Client: The target is a DhaK domain-containing protein from Vibrionaceae, with this sequence: MAKDSKDISVKSRLKEFEQTHQDNIVIQWDPLVVFRHPHYQKNKVALVSGGGSGHEPLHAGFVGEGMLDAACPGEIFTSPSPDQITSAIHQSDTGKGVLLIVKNYQGDRMNFEIAAELSESDTLMVLVNDDATQSDRDSARGLAGVVVVEKMLGAAAERGLTLEALAELGDDIVSRTRTIGVAFSTCSFRKMAGSLESHEVEYGVGIHGELGISRIPRSPINVLIPKMIDDILQSLEAASSQPILMVNGLGAALASDLDLALEEAQKVLAEKGMPVARTLVGTFATTLDTDGISLTVVDARPEWIELWDSPATTPALAIG

The starting minibinder is: MKLDESEELAKEFIKEAFLSGNQPYAFPNFKDKDGEPVYIVPVKIDGKKRIYEFRKGKKKRLI

Modelled complex:
């Protein structure tokens, strides 16, 4: 994917995004924030998220009824500034407070925390740290599991949960959500990472093209997927009879590969006595042109299935 | 809330830049060759992009 060795304009991509989705979202251009169209604004706790660009459709693609009220897109792989976040908080708050959904990265934490500190709105923060390859939860990265968090908290907020109840629910969901990513090629954007040999995969990658925890032999899907599931389940302390499974492409993964990964993961979980209750497959949280996938398993409580099934209408995800 | 000296310096710098009307950004995660955390803060001041590095308790302008 070298079509754009020139700069990739965040604003030009968002201009096309706005034209395509103008019935559902509105873009404030200075400071840059993507908002739920005012027609769909409700008197509820507002959900605000954001992060660096380069992960599309995450997060702007999940702004809409049933999910986010606003998303703050930063520069490519660069956390949004505090002014974007304070503007999102101010414009979204209906008097019920604002819940910040923040991926666990140094820049995201710092800028969201600063914005929350300086805002006059009541705010709480849910820190997403679903990376299963890190045993220390405080340092674990936020990966594709943030989509799960946004979906379920979106449903709960539409039902009128309070700011405090949403934050508690969010922490509970995060504690039961784990993700592992694998890259099959070196991201062309990253110059500092060494080239990945054709017989290797990068295991435990994040969404910014950073090195994983190890390089392992390239393996058939019926070897790789069980390993990923085993490591995810080892990171989870409890097993649910109603897991939710998400298969996510990191950018260049083929739909057929995602479908094969989904099929294998469902088989593995069923063999372990955890037949999957719900699935999501697609390209949601990317690393530009990375050829790779991630698996997310949610050790869901029974009542969360109803949240998952609740309606959402966003550019990247529509449910019922 | 985990704090270290470099993170605290970066947060203070970001806060001051924001209150001065500038738009400080932050790289999400960055580490040096030894795996030590490095805090990178791009900011536009007077129309010029600048990049600050905070590591090992010191602030340094890279650009």
């Amino acid at each position: 994917m070298a079509k754009d060795s020139k700069d990739i304009s965040v604003k030009s991509r968002l201009k096309e995004f706005e034209q395509t989705h103008q019935d559902n979202i509105v873009i404030q251009w200075d400071p840059l924030v993507v908002f739920r169209h005012p027609h769909y604004q409700k008197n509820k706790v507002a959900l605000v998220s954001g992060g660096g660009s380069g992960h599309e459709p995450l997060h702007a693609g999940f702004v809409g009824e049933g999910m986010l009220d606003a998303a703050c897109p930063g520069e490519i792989f660069t956390s949004p500034s505090p002014d974007q976040i304070t503007s999102a908080i101010h414009q979204s708050d209906t008097g019920k407070g604002v819940l910040l959904i923040v991926k666990n990265y140094q820049g995201d934490r710092m800028n969201f925390e600063i914005a929350a500190e300086l805002s006059e709105s009541d705010t709480l923060m849910v820190l997403v740290n679903d990376d299963a390859t890190q045993s220390d939860r405080d340092s674990a990265r936020g990966l594709a599991g943030v989509v799960v968090v946004e979906k379920m908290l979106g449903a709960a907020a539409e039902r009128g949960l309070t700011l405090e109840a949403l934050a508690e629910l969010g922490d509970d969901i995060v504690s039961r959500t784990r993700t592992i990513g694998v890259a099959f090629s070196t991201c062309s954007f990253r110059k500092m990472a060494g080239s990945l040999e054709s017989h290797e995969v990068e295991y435990g990658v994040g969404i910014h093209g950073e090195l994983g925890i190890s390089r392992i032999p390239r393996s058939p899907i019926n070897v790789l997927i069980p390993k990923m599931i085993d490591d995810i389940l080892q990171s989870l302390e409890a097993a649910s009879s109603q897991p939710i499974l998400m298969v996510n492409g990191l950018g260049a993964a083929l739909a057929s590969d995602l479908d094969l990964a989904l099929e294998e993961a469902q088989k593995v979980l069923a063999e372990k006595g955890m037949p999957v209750a719900r699935t999501l497959v697609g390209t949601f949280a990317t690393t530009l042109d990375t050829d790779g996938i991630s698996l997310t398993v949610v050790d869901a409580r029974p009542e969360w299935i109803e949240l998952w099934d609740s309606p959402a209408t966003t550019p990247a995800l529509a449910i019922g | 809330m985990k704090l270290d000296e470099s993170e605290e310096l970066a947060k203070e710098f970001i806060k001051e830049a924001f209150l001065s009307g500038n738009q400080p950004y932050a790289f999400p995660n960055f580490k040096d060759k030894d795996g030590e955390p490095v805090y990178i803060v791009p900011v536009k001041i007077d129309g010029k992009k600048r990049i600050y590095e905070f590591r090992k308790g010191k602030k340094k302008r890279l650009i």

How does it sit?

Consultant: The binder's first helix lays I14 and F18 across a hydrophobic patch formed by target P82, M110, I114 and L118. Binder E7, K11 and K15 form salt bridges with target R109, E113 and E117, respectively. The binder loop from Q23 to F30 runs alongside, hydrogen bonding through its backbone to target S79, Q106 and G107. All structures and outcomes here are computed, with none confirmed by experiment.

Client: What happens with M1->Y/I14->Q in the binder?

Consultant: M1 only grazes target E113, while I14 nestles among target P82, M110 and I114. The mutant is a poorer predicted binder and cannot be placed reliably. A polar amide in that hydrophobic patch is a plausible cause, but the effects of the two edits cannot be separated.

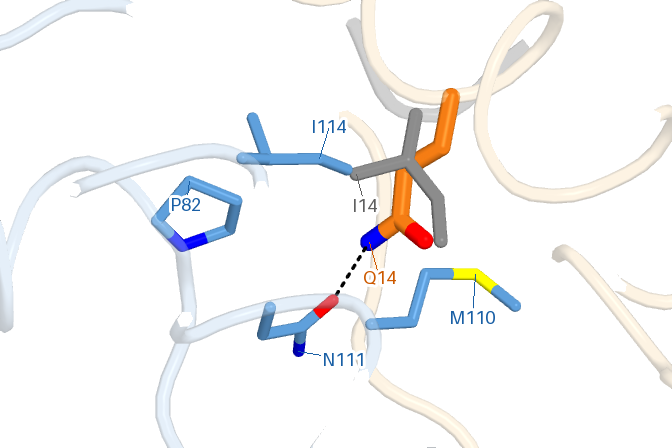
Binder edit I14->Q, with the old side chain gray, the new one orange, and target P82, M110, N111 and I114 blue. The close-ups each come from a single predicted structure, whose polar contacts are dashed; the text goes by what most predictions agree on, which may be fewer bonds.

Client: And L19->Y?

Consultant: L19, on the first helix, touches target L118. With tyrosine there, the design is a poorer predicted binder, and its position is uncertain. The larger ring may fit against the target's leucine less easily.

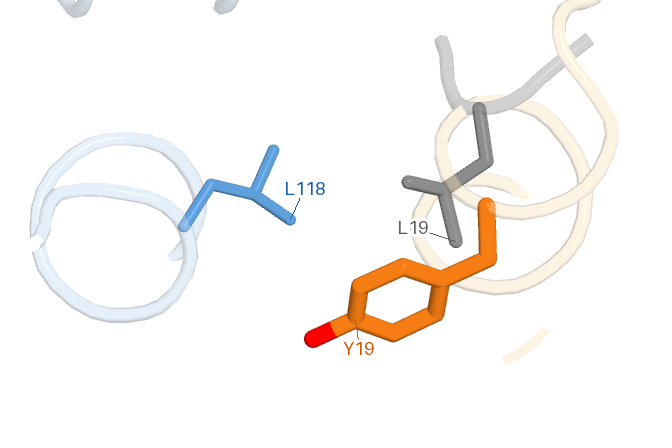
Binder edit L19->Y beside target L118.

Client: What about F27->Y?

Consultant: In the loop, F27 rests against target T78 and shares a backbone hydrogen bond with target G107. This mutant is a better predicted binder and becomes the parent sequence. Y27 keeps the G107 bond but loses the T78 contact, so the contacts don't explain the gain. Perhaps the hydroxyl suits a partly exposed ring.

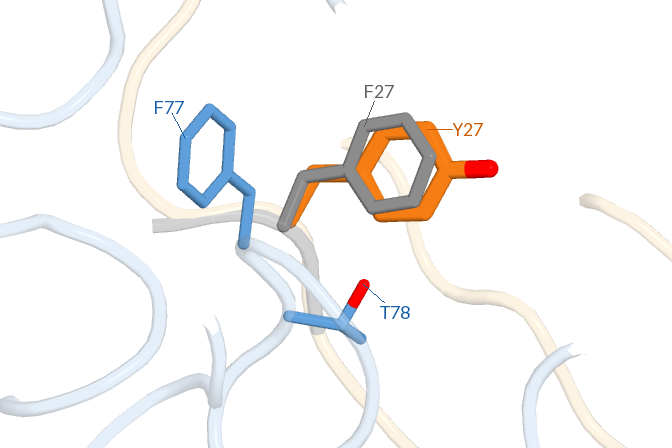
Binder edit F27->Y near target F77 and T78.

Client: How does A10->M fare?

Consultant: A10 points its methyl group from the helix toward target M110. The edit gives a far poorer predicted binder with no dependable placement. A long side chain probably crowds M110 and holds the helix away.

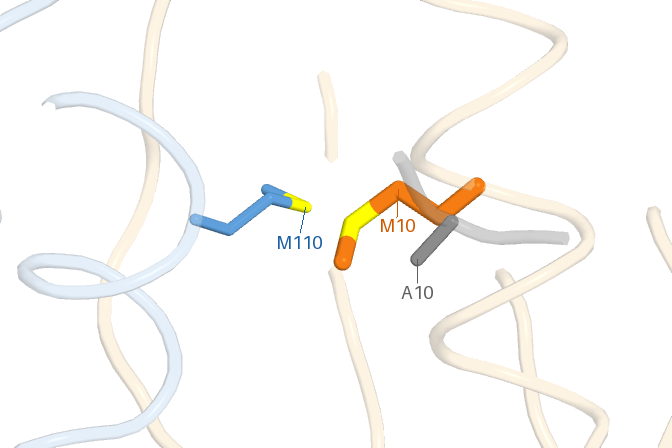
Binder edit A10->M beside target M110.

Client: What does K11->R do?

Consultant: K11 lies along target M110 and I114 and pairs with target E113. The mutant is a far better predicted binder, so R11 joins Y27 in the parent sequence. Arginine keeps the same partners, and its broad, flat charged group may serve them better. Elsewhere, the backbone of binder P24 gains a hydrogen bond to target N111, and binder A10 parts from M110. Binder E7 loses its salt bridge with target R109 but also escapes the like charge of E113.

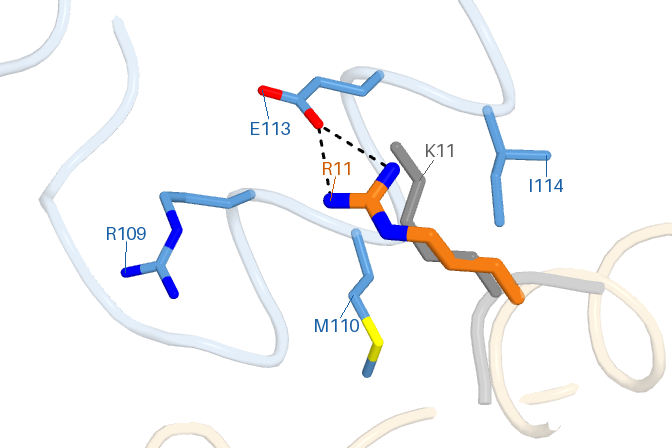
Binder edit K11->R among target R109, M110, E113 and I114.

Client: And V38->L?

Consultant: In the parent sequence, loop residue V38 hydrogen bonds to target Q106 through its backbone. The leucine mutant is a far poorer predicted binder, with no trustworthy arrangement on the target. Leucine offers the same backbone, so that contact alone doesn't explain it. Valine's branching close to the main chain may support the local shape.

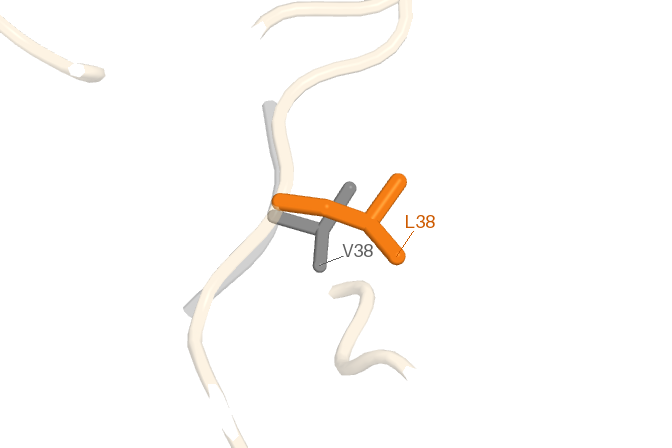
Binder edit V38->L, with no target residue close enough to be drawn.

Client: What comes of A26->L?

Consultant: A26 sits against target G107, with its backbone hydrogen bonded to target S79. The result is a far poorer predicted binder whose docking is unresolved. The loop probably lies too close to the target here to admit leucine.

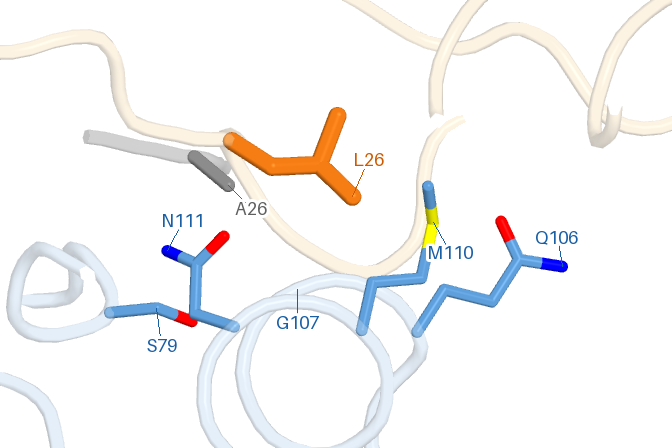
Binder edit A26->L amid target S79, Q106, G107, M110 and N111.

Client: How about N22->H?

Consultant: N22 is a loop residue with no lasting hold on the target. This mutant is a poorer predicted binder. H22 finds no stable partner either, and the bond from binder P24 to target N111 disappears, suggesting an indirect effect on the loop's shape.

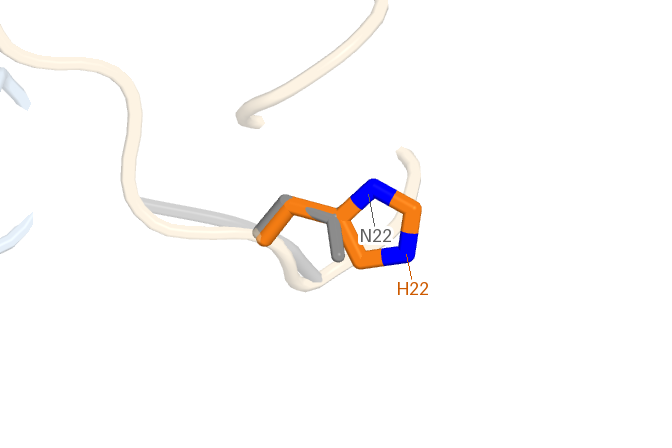
Binder edit N22->H, with no target residue near enough to appear.

Client: And A26->K?

Consultant: The parent sequence still has alanine here, against target S79 and G107. Lysine makes it a far poorer predicted binder that cannot be positioned with confidence. Since both a charged and a hydrophobic replacement do badly, size is the likely problem.

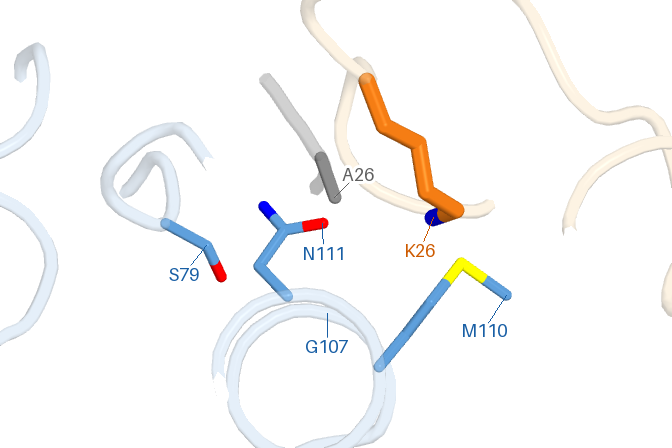
Binder edit A26->K amid target S79, G107, M110 and N111.

Client: What happens with Q23->Y?

Consultant: Q23, early in the loop, touches target D83 and hydrogen bonds to it. The mutant is a far poorer predicted binder, and its contacts are uncertain. A rigid ring may be unable to meet D83 as the flexible amide does.

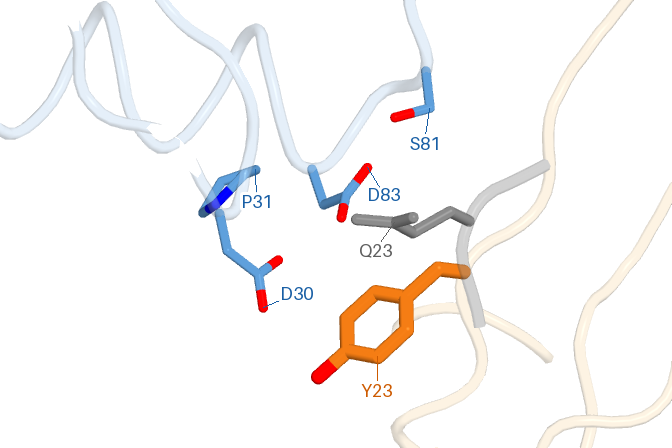
Binder edit Q23->Y near target D30, P31, S81 and D83.

Client: What about Y27->I?

Consultant: Y27 holds target G107 backbone to backbone. With isoleucine, the design is a poorer predicted binder. I27 only brushes target T78 and G107, and although binder P28 now reaches T78, binder P24 loses its bond to target N111. Both phenylalanine and tyrosine keep the G107 bond, so an aromatic residue may set this backbone better than a beta-branched one.

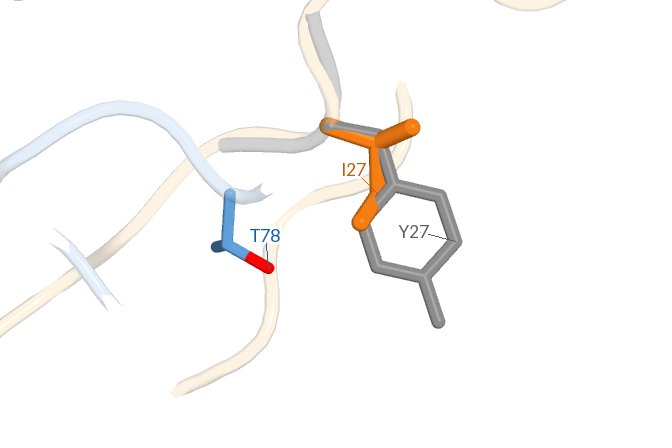
Binder edit Y27->I beside target T78.

Client: How does F18->Y fare?

Consultant: F18 reaches from the helix to target P82, D83 and L118. Adding the hydroxyl yields a far poorer predicted binder with no settled placement. This ring is probably enclosed enough that a hydroxyl clashes or is buried without a partner.

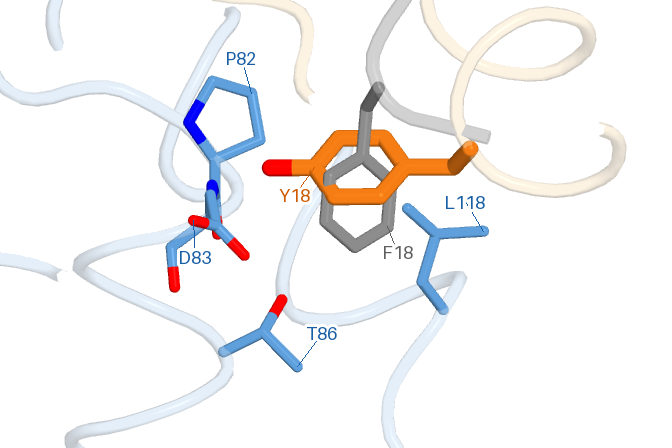
Binder edit F18->Y among target P82, D83, T86 and L118.

Client: And N29->V?

Consultant: N29 lies against target Y105 and Q106 and hydrogen bonds to the Q106 backbone. This is a far poorer predicted binder, and how it would sit is unclear. Valine's side chain cannot hydrogen bond, which likely loosens this end of the loop.

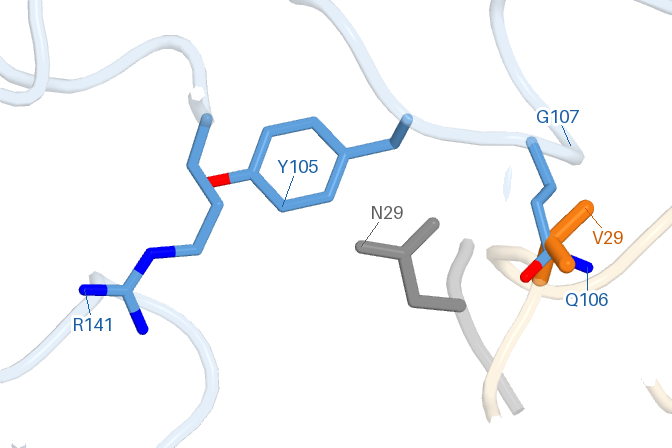
Binder edit N29->V, laid onto the earlier design's pose, with target Y105, Q106, G107 and R141.

Client: What does A26->L/N29->V do?

Consultant: A26 meets target S79 and G107, while N29 meets target Y105 and Q106. The double mutant is a far poorer predicted binder, again without a reliable fit. Each edit is damaging alone, and neither appears to compensate for the other.

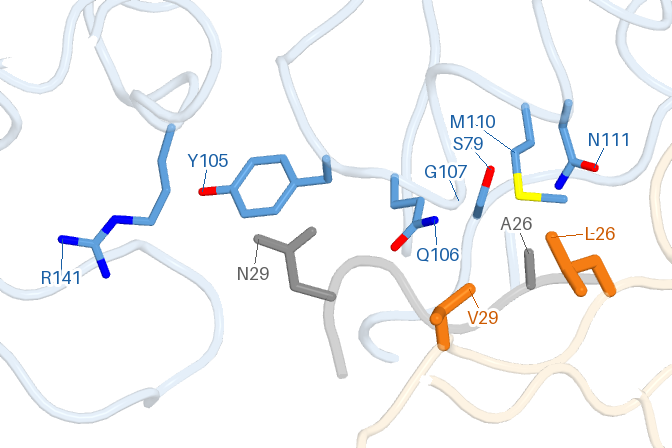
Binder edits A26->L/N29->V with target S79, Y105, Q106, G107, M110, N111 and R141.

Client: How about Y25->F/K31->Y?

Consultant: Y25 covers target T78, P80 and S81, while K31, further along the loop, has no consistent target partner. The mutant is a better predicted binder, and both edits enter the parent sequence. F25 keeps the same contacts, and Y31 hydrogen bonds to target Q106. Binder K44 gains a salt bridge with target E75, while the backbone bonds from binder P24 to target N111 and binder V38 to target Q106 are lost. The new polar contacts may outweigh those losses, but neither edit can be credited alone.

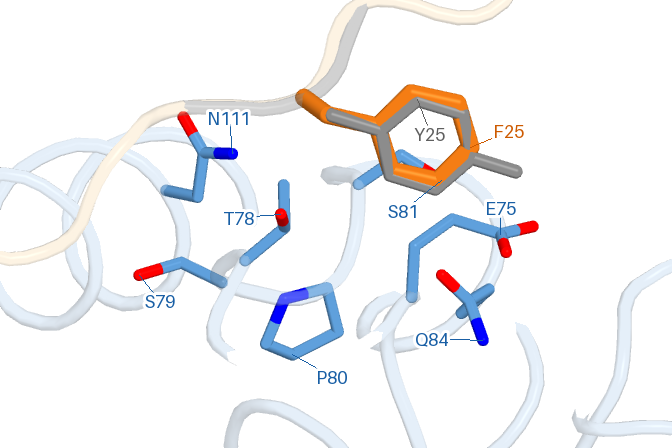
Binder edit Y25->F near target E75, T78, S79, P80, S81, Q84 and N111.

Client: Which design is best overall?

Consultant: The one carrying K11->R/Y25->F/F27->Y/K31->Y. It is a far better predicted binder than the start, and its interface is modelled with confidence. Its sequence is: MKLDESEELAREFIKEAFLSGNQPFAYPNFYDKDGEPVYIVPVKIDGKKRIYEFRKGKKKRLI

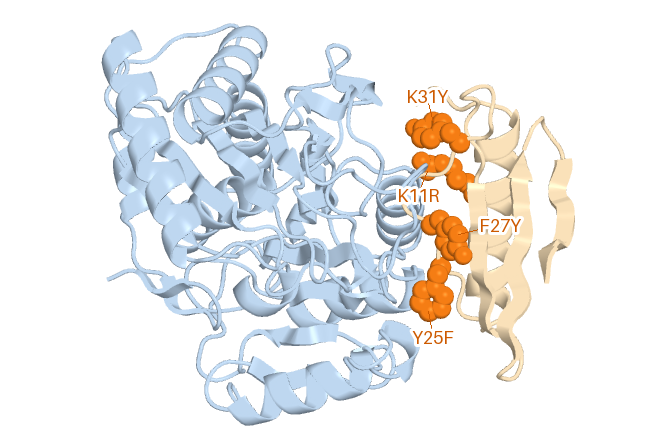
The whole final complex, with the target pale blue, the binder pale orange, and side chains that differ from the start as orange spheres.

Client: So what does this target want from a binder?

Consultant: The predictions favor a helix that covers the target's P82, M110, I114 and L118 patch with hydrophobic side chains, namely binder I14 and F18. Positive residues beside them meet target E113 and E117, with arginine strongly preferred to lysine at binder position 11 and lysine retained at 15.

They also favor a loop whose backbone lies close against target S79, Q106 and G107. On the binder, that means a tiny A26, aromatic rings at 25 and 27, with tyrosine the best of those tried at 27, and amides at 23 and 29. Binder P28 fits against target F77, Y105 and H208. Binder Y31 and K44 add polar links to target Q106 and E75, though their separate worth is unknown.

The binder edits that the predictions disfavor are added bulk at 10 or 26, tyrosine at 18, 19 or 23, and beta-branched residues at 27 or 29, while a polar residue at 14 is suspect. They also favor keeping binder N22 and V38, whose side chains may shape the interface indirectly.